# Tuning a nanobody against a pyrin domain-containing protein

Our starting design is a nanobody that rests its CDR2 loop against the helices of a pyrin domain-containing protein from Durocryptodira, while CDR3 and nearby framework residues cover the target's C-terminal end. All the structures and effects described here are computed predictions, judged at the binding interface, and none is a measurement.

Target sequence: MEKTVTDLLLETLEELGKDDLKRFKWKLKEIKVENQYNNIPWGKLETARPVDVAKELLNYYGEHYRVEVTIQVLRSIHRRDLTDRLTKATQAGKGVTKFFPHT

Starting nanobody: DVQLVESGGGLVHPGGSLRLSCAASGRTSGIQAMGWFRQAPGKDREFVAAISQSFDIKYYADSVQGRFTISRDNDKNSVYLQMNSLKPEDTAVYYCAAAVLINPGNPNSLKTYWGRGTQVTVSS

Predicted starting complex, target first:
């Protein structure tokens, strides 16, 4: 069975240690997003497990933008290993990136 | 209604460089990403590179990783493809593409707009 975008995001978040997950959540709360979106409030992130964070990403940013947000937050906490891996995984196969769904 | 105009194609020797440009005009406010595809004679069109609107996240096909660099200007309506270390297998028509959200409230309403293409030929 092929991994979903949700599965990829969850696996990525689960690889963060306790300190990096805390940094991820704090940066996620403060990230500047496009005007049509609202930031996830700290109250939903403070005690969130990786699975909860993945759910809130989908809830607040939807199917496509959550990937962009996640990559940018990982970039801001200096986890380039995870950034590079997630970028590659979400561009693999034409349908995973979602930018050009009918190409 | 987005119009895309490519420029910068040409003939170069193997190992050479070219810089492609693409200018977007029209209803550009809905652009979510811009990028490049290419099509060689008798082959399917293939993805080359893309850059996202929000965070300038750059995506590359494996075949060009490390040799090509996508970028864009400050107004985000023009993208560039710097192509270094060109090989004969890079010979193709290069098409600019824009992914545009045609219904702002519907994230599944992405439509791809294409330019006319610009020829790149890498030959001895």
């Amino acid at each position: 069975m092929e991994k979903t975008v949700t599965d990829l995001l969850l696996e990525t978040l689960e690889e963060l240690g306790k300190d990096d997950l805390k940094r991820f959540k704090w940066k996620l709360k403060e990230i500047k997003v496009e005007n049509q979106y609202n930031n996830i409030p700290w109250g939903k992130l403070e005690t969130a497990r990786p699975v909860d964070v993945a759910k809130e990403l989908l809830n607040y940013y939807g199917e496509h933008y959550r990937v962009e947000v996640t990559i940018q937050v990982l970039r801001s906490i200096h986890r380039r290993d995870l950034t590079d891996r997630l970028t590659k995984a979400t561009q693999a196969g034409k349908g995973v990136t979602k930018f050009f769904p009918h190409t | 209604d987005v119009q895309l105009v490519e420029s910068g194609g040409g003939l170069v020797h193997p190992g050479g460089s070219l810089r492609l440009s693409c200018a977007a005009s029209g209803r550009t406010s809905g652009i979510q990403a811009m990028g490049w595809f290419r099509q060689a004679p008798g082959k399917d069109r293939e993805f080359v590179a893309a850059i996202s609107q929000s965070f300038d996240i750059k995506y590359y096909a494996d075949s060009v990783q490390g040799r090509f660099t996508i970028s864009r200007d400050n107004d985000k309506n023009s993208v560039y493809l710097q192509m270094n270390s060109l090989k004969p297998e890079d010979t193709a028509v290069y098409y600019c593409a824009a992914a545009v959200l045609i219904n702002p409230g519907n994230p599944n309403s992405l439509k791809t707009y294409w330019g006319r293409g610009t020829q790149v030929t890498v030959s001895s």

Residues are numbered sequentially along each chain, without an antibody numbering scheme. Mutations are always in the nanobody, and each mutant is built on the best design so far and compared with it.

## 1. F55T/L110Y

The nanobody's Phe55, in CDR2, nestles among the target's Ile31, Tyr65, Glu68, Val69 and Gln72. Leu110, in CDR3, touches target Phe99.

Predicted binding is much weaker, and no reliable pose emerges. Threonine is probably too small to replace the ring, though either mutation could contribute.

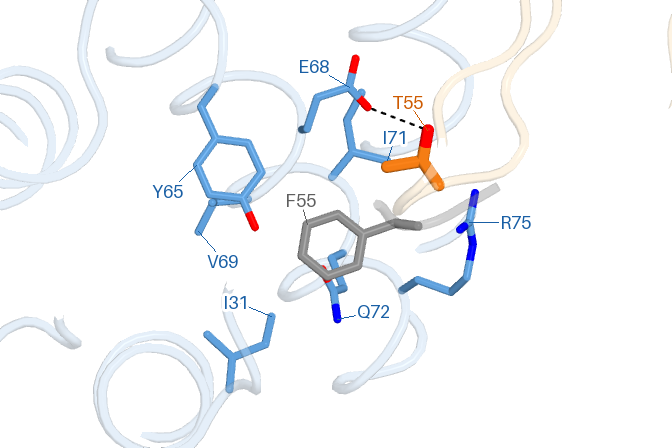
F55T beside target Ile31, Tyr65 and Val69, with the old side chain gray, the new one orange and target residues blue. The close-ups each come from a single predicted structure, whose polar contacts are dashed; the text goes by what most predictions agree on, which may be fewer bonds.

## 2. A33M/S52K

Ala33 in CDR1 and Ser52 in CDR2 both touch target Phe99, and the serine also hydrogen-bonds to Glu68.

The pair is predicted to be strongly deleterious. The model cannot place the nanobody with confidence, perhaps because two long side chains now compete for one space.

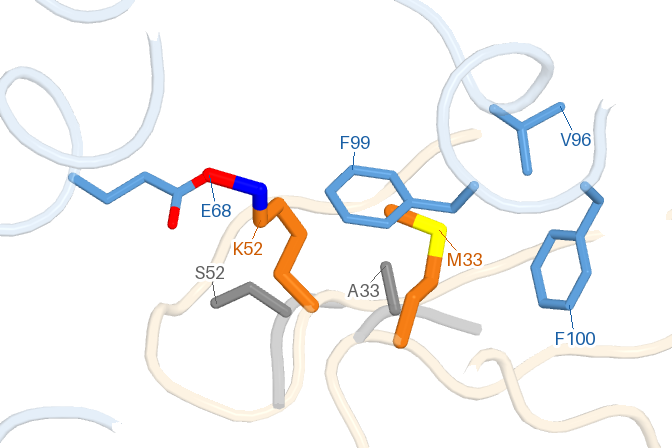
S52K and A33M near target Glu68 and Phe99.

## 3. F55I/Y59F

Alongside Phe55, this mutant changes CDR2's Tyr59, which hydrogen-bonds to target Glu68 and lies against Thr87, Gln91 and Phe99.

Predicted binding falls sharply, leaving the pose uncertain. Both mutations keep hydrophobic character, but losing the ring at 55 or the hydroxyl at 59 could be costly.

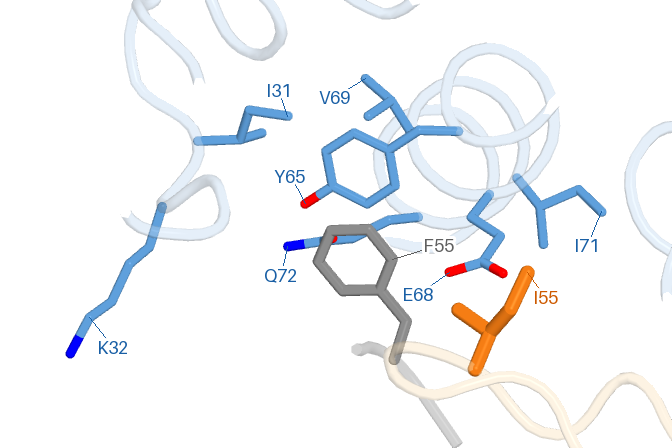
F55I among target Ile31, Tyr65, Val69 and Gln72.

## 4. F55L/L110K

Leucine replaces Phe55 in its helical pocket, and lysine replaces the Leu110 that touches target Phe99.

The predicted effect is severely deleterious, with no dependable pose. Leucine may underfill the pocket, and a charge may sit poorly beside Phe99.

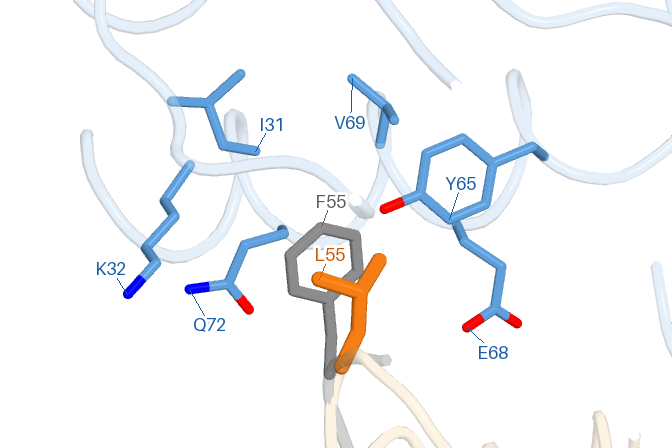
F55L overlaid on the earlier pose, near target Ile31, Tyr65 and Val69.

## 5. A33I/L110Y

Ala33 and Leu110, both neighbors of target Phe99, each grow larger.

The combination is predicted to be neutral and is not kept. Ile33 reaches target Val96, Phe99 and Phe100, while Tyr110 touches His64 and Phe99 and hydrogen-bonds to Tyr37. The contacts do not explain why nothing is gained, but this tolerance of Tyr110 points to F55T as the problem in mutant 1.

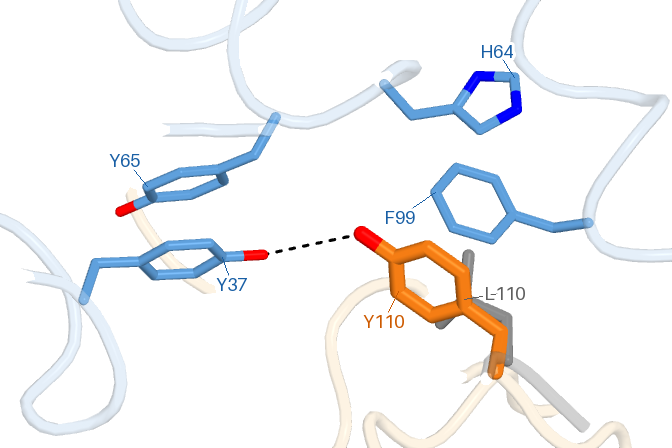
L110Y near target Tyr37, His64 and Phe99, with the old nanobody overlaid on the new pose.

## 6. Q53M/L110Y

Here the replacement of Leu110, beside target Phe99, is paired with a mutation of CDR2's Gln53, which has no consistent target contact.

Predicted binding is essentially unchanged, so the starting design stays. Met53 also finds no steady partner, and Tyr110 again bonds to target Tyr37. An added hydrogen bond need not improve an interface.

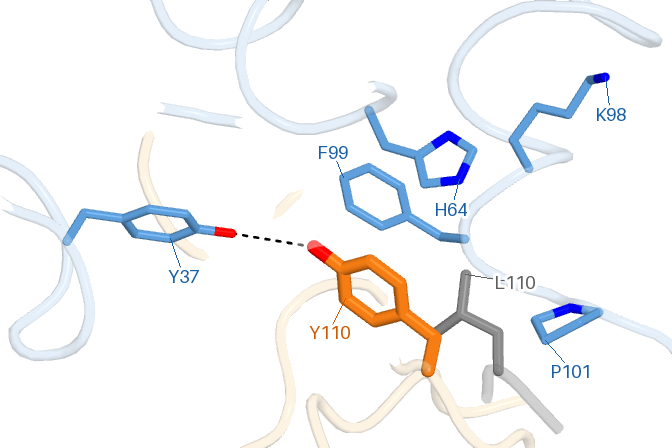
L110Y beside target Tyr37, His64 and Phe99.

## 7. D56E/Y59T

Asp56 in CDR2 makes no lasting contact, whereas Tyr59 spans target Glu68, Thr87, Gln91 and Phe99.

This mutant is predicted to bind far more weakly and has no convincing pose. Threonine keeps a hydroxyl but probably cannot carry it as far as Glu68.

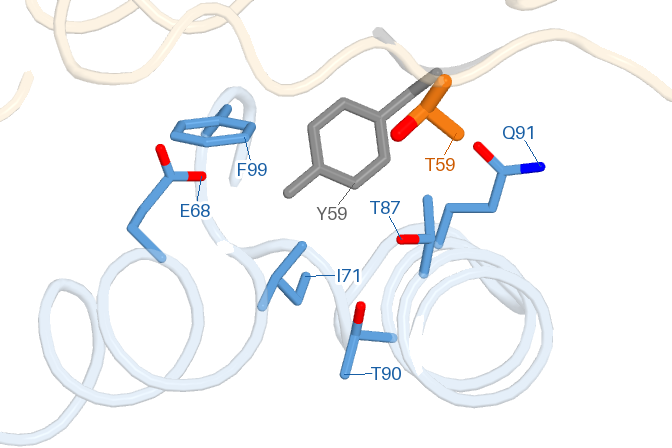
Y59T overlaid on the earlier pose, near target Glu68, Thr87 and Gln91.

## 8. S52I/Y59F

Ser52 and Tyr59 each donate a hydrogen bond to target Glu68.

Replacing both is predicted to be highly deleterious, and the pose is unresolved. Neither new side chain can make such a bond, which may leave the carboxylate buried without partners.

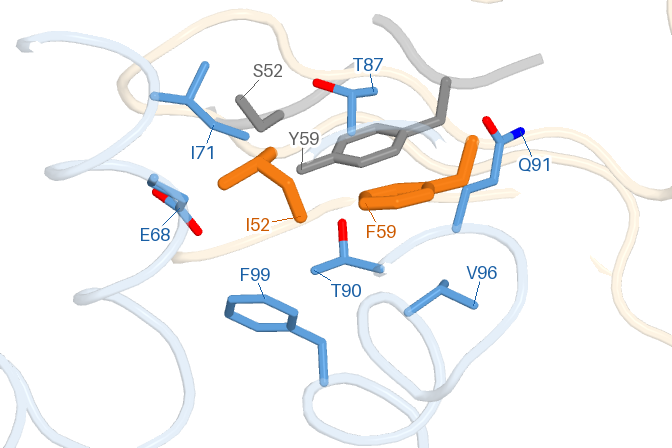
Y59F and S52I around target Glu68 and Phe99.

## 9. F55M/Y59L

Both CDR2 aromatics, which flank target Glu68, become nonaromatic hydrophobic residues.

A large drop in predicted binding follows, again without a trustworthy pose. Hydrophobicity alone seems a poor substitute for these rings, although their effects cannot be separated here.

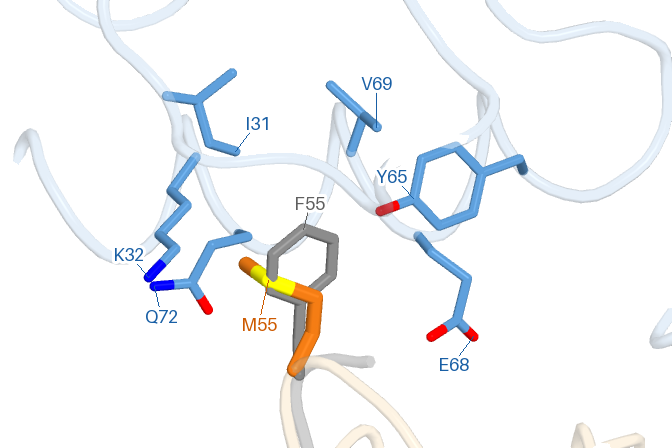
F55M overlaid on the earlier pose, near target Ile31, Tyr65 and Val69.

## 10. I57K/A98V

Ile57 in CDR2 leans on target Glu68 and Ile71, and Ala98 in CDR3 only grazes Phe100.

Predicted binding is weaker, with an uncertain pose. Lysine might have paired with Glu68, but it may suit nonpolar Ile71 poorly, or valine may crowd the base of CDR3.

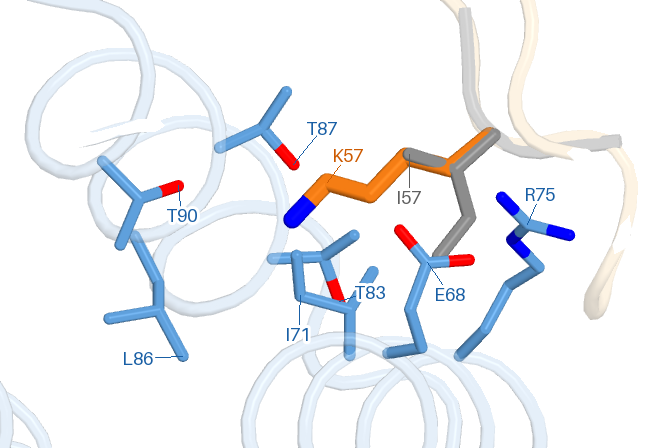
I57K overlaid on the earlier pose, near target Glu68, Ile71 and Arg75.

## 11. A33R/K58E

Ala33 touches target Phe99, while Lys58 in CDR2 just brushes Thr87.

The pair is predicted to be beneficial and becomes the best design so far. Arg33 lies along target Phe99 and Phe100 and forms a salt bridge with Glu68, which loses its bond to Ser52. Elsewhere, the nanobody's Gln32 gains a hydrogen bond to target Tyr37. Glu58 remains peripheral, so arginine is the likelier contributor, though neither mutation is tested alone.

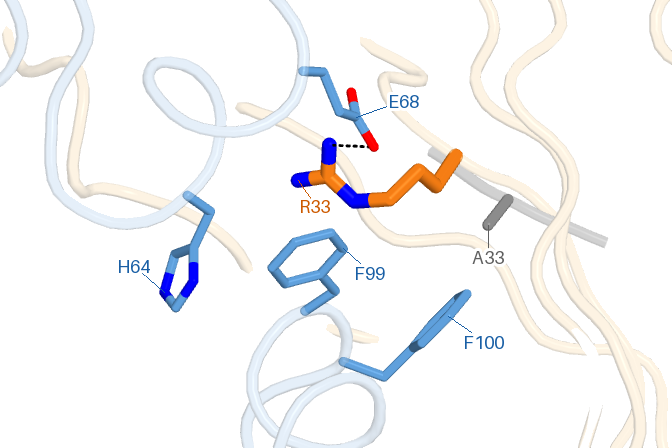
A33R beside target Glu68, Phe99 and Phe100.

## 12. F55I/E58S

In the new background, Phe55 still fills its pocket and Glu58 skims target Thr87 and Gln91.

Predicted binding is far weaker. Ile55 keeps target Glu68 and Gln72 but loses Ile31, Tyr65 and Val69, and the neighboring Ser54 lets go of Tyr65. Ser58 has no steady contact. The vacated hydrophobic pocket is the likely cause.

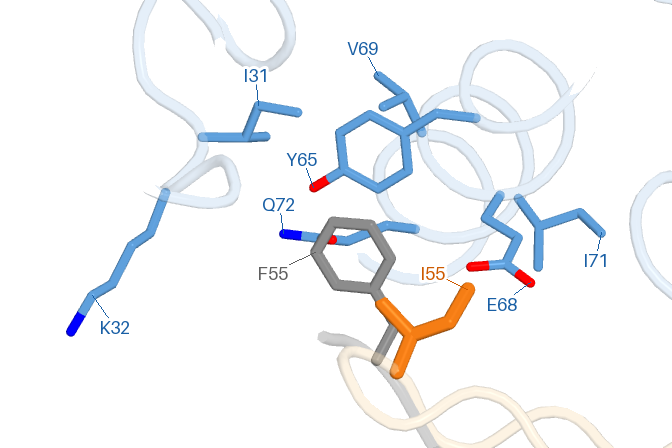
F55I with target Ile31, Tyr65, Glu68 and Gln72.

## 13. R33L/G35R

Arg33 pairs with target Glu68 and lies on Phe99 and Phe100. Gly35, also in CDR1, makes only glancing contact with Phe100.

These mutations are predicted to be strongly deleterious. Both new side chains meet the target only faintly, around Val96, and Tyr59 loses its bond to Glu68. An arginine at 35 does not restore the salt bridge, and its bulk may push the surfaces apart.

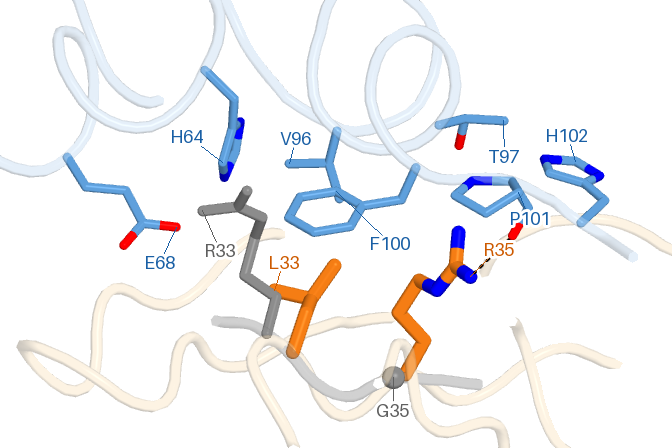
R33L and G35R near target Glu68, Val96 and Phe100.

## 14. G35L/I57V

Gly35, at the edge of target Phe100, gains a side chain, while Ile57, against Glu68 and Ile71, is trimmed.

Predicted binding weakens greatly, and no clear pose is found. Since the valine change is modest, crowding at 35 is the more plausible cause.

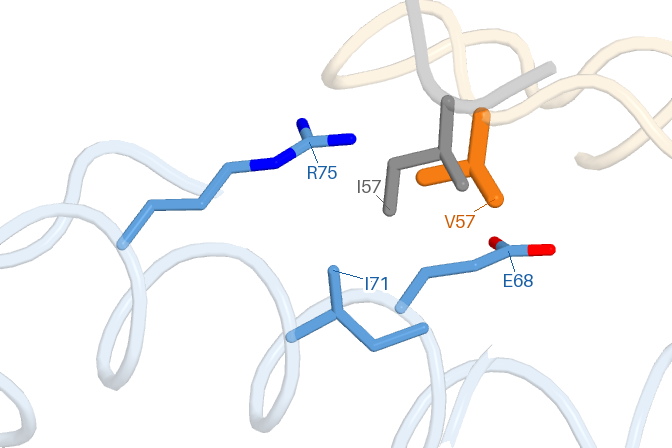
I57V beside target Glu68, Ile71 and Arg75.

## 15. R33E/M34T

This mutant reverses the charge of Arg33, the partner of target Glu68, and changes CDR1's Met34, which hardly reaches Phe100.

The predicted effect is deleterious. Glu33 still touches Phe100 but puts a negative charge next to Glu68, while Thr34 stays marginal. Repulsion in place of a salt bridge probably explains the loss.

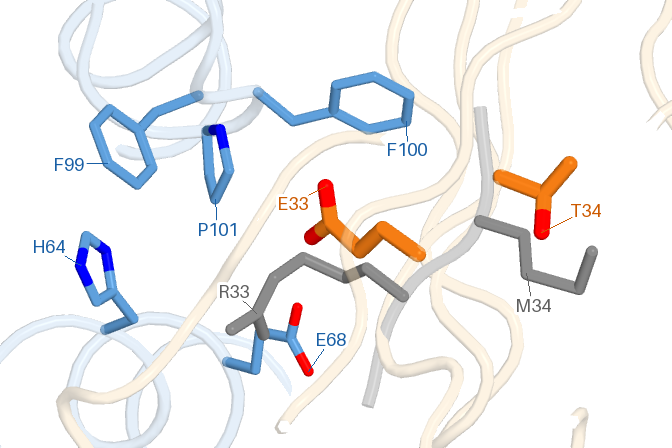
R33E and M34T near target Glu68 and Phe100.

## 16. Y59L/P107A

Tyr59 now bonds to target Glu68 and covers Thr87, Thr90, Gln91, Val96 and Phe99. Pro107 in CDR3 rests on target Tyr37, Tyr61 and Gly62.

The mutant is predicted to bind more weakly. Leu59 retains only Gln91 and Phe99, and Ala107 loses Gly62. The missing hydrogen bond and reduced packing both seem likely to matter.

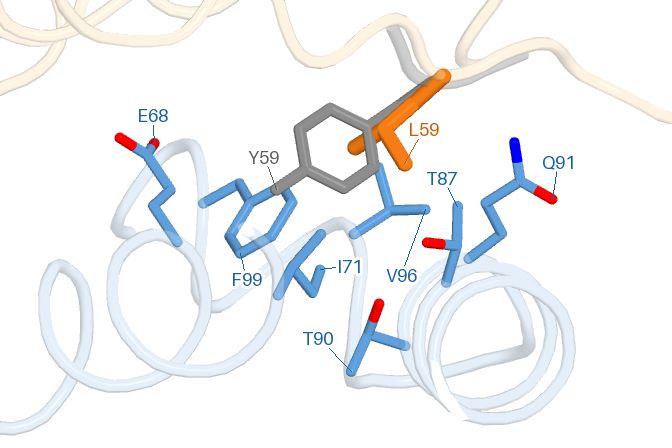
Y59L among target Glu68, Thr87, Gln91 and Phe99.

## 17. Q32N/I102T

Gln32 in CDR1 hydrogen-bonds to target Tyr37, whereas Ile102 in CDR3 has no regular partner.

Weaker binding is predicted. Asn32 only brushes Tyr37, Tyr65 and Glu68, and Thr102 makes no steady contact. Asparagine, one carbon shorter, appears unable to hold the bond.

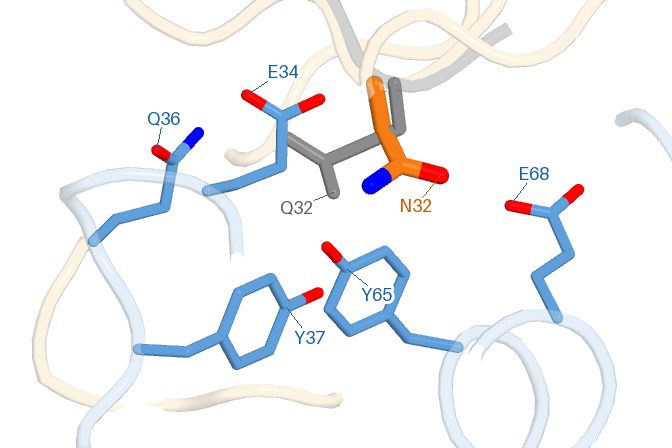
Q32N near target Tyr37, Tyr65 and Glu68.

## 18. A99L/L110Y

Within CDR3, Ala99 touches target Phe100, and Leu110 now sits against His64 and Pro101.

Predicted binding is stronger, and both mutations are kept. Leu99 contacts target His64, Phe100 and Pro101. Tyr110 stays on His64 and hydrogen-bonds to Tyr37 and the backbone of Tyr65. Because mutants 5 and 6 carry L110Y without a gain, the benefit may come from leucine filling spare room, or from the two acting together in this background.

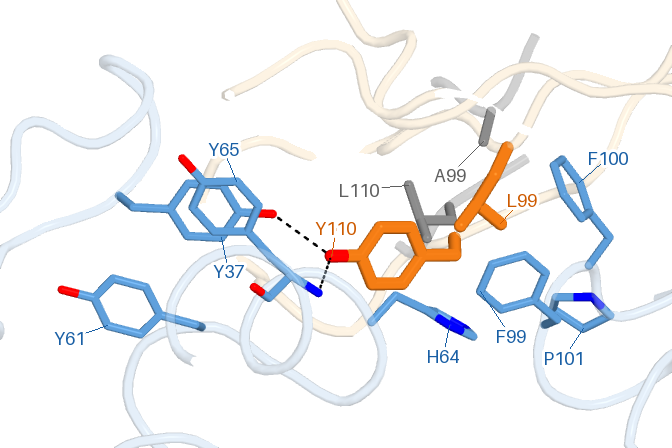
L110Y and A99L with target Tyr37, His64, Phe100 and Pro101.

## What this target wants

The best design overall is A33R/K58E/A99L/L110Y. Its predicted binding is much stronger than the starting design's, although the modelled interface is only moderately confident.

Final nanobody: DVQLVESGGGLVHPGGSLRLSCAASGRTSGIQRMGWFRQAPGKDREFVAAISQSFDIEYYADSVQGRFTISRDNDKNSVYLQMNSLKPEDTAVYYCAALVLINPGNPNSYKTYWGRGTQVTVSS

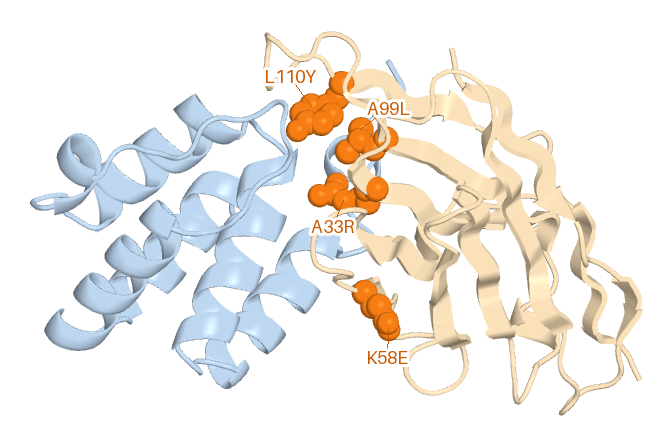
The final complex, with the target pale blue, the nanobody pale orange and side chains that differ from the start as orange spheres.

The predictions favor a binder anchored by CDR2 aromatics: phenylalanine at 55 to fill the pocket formed by target Ile31, Tyr65 and Val69, and tyrosine at 59 to cover Thr87 and Gln91 while bonding to Glu68. That glutamate also favors a long, positive partner, supplied by the nanobody's Arg33. Around target His64, Phe100 and Pro101, the preferred combination is leucine at 99 with tyrosine at 110, whose hydroxyl can reach Tyr37. Ser52, Ile57 and Gln32 also look worth keeping.

Because every mutation comes paired with another, single-position lessons remain inferences. The predictions argue against giving up either CDR2 ring, adding bulk at 35 or 52, and leaving target Glu68 without polar partners or facing another negative charge.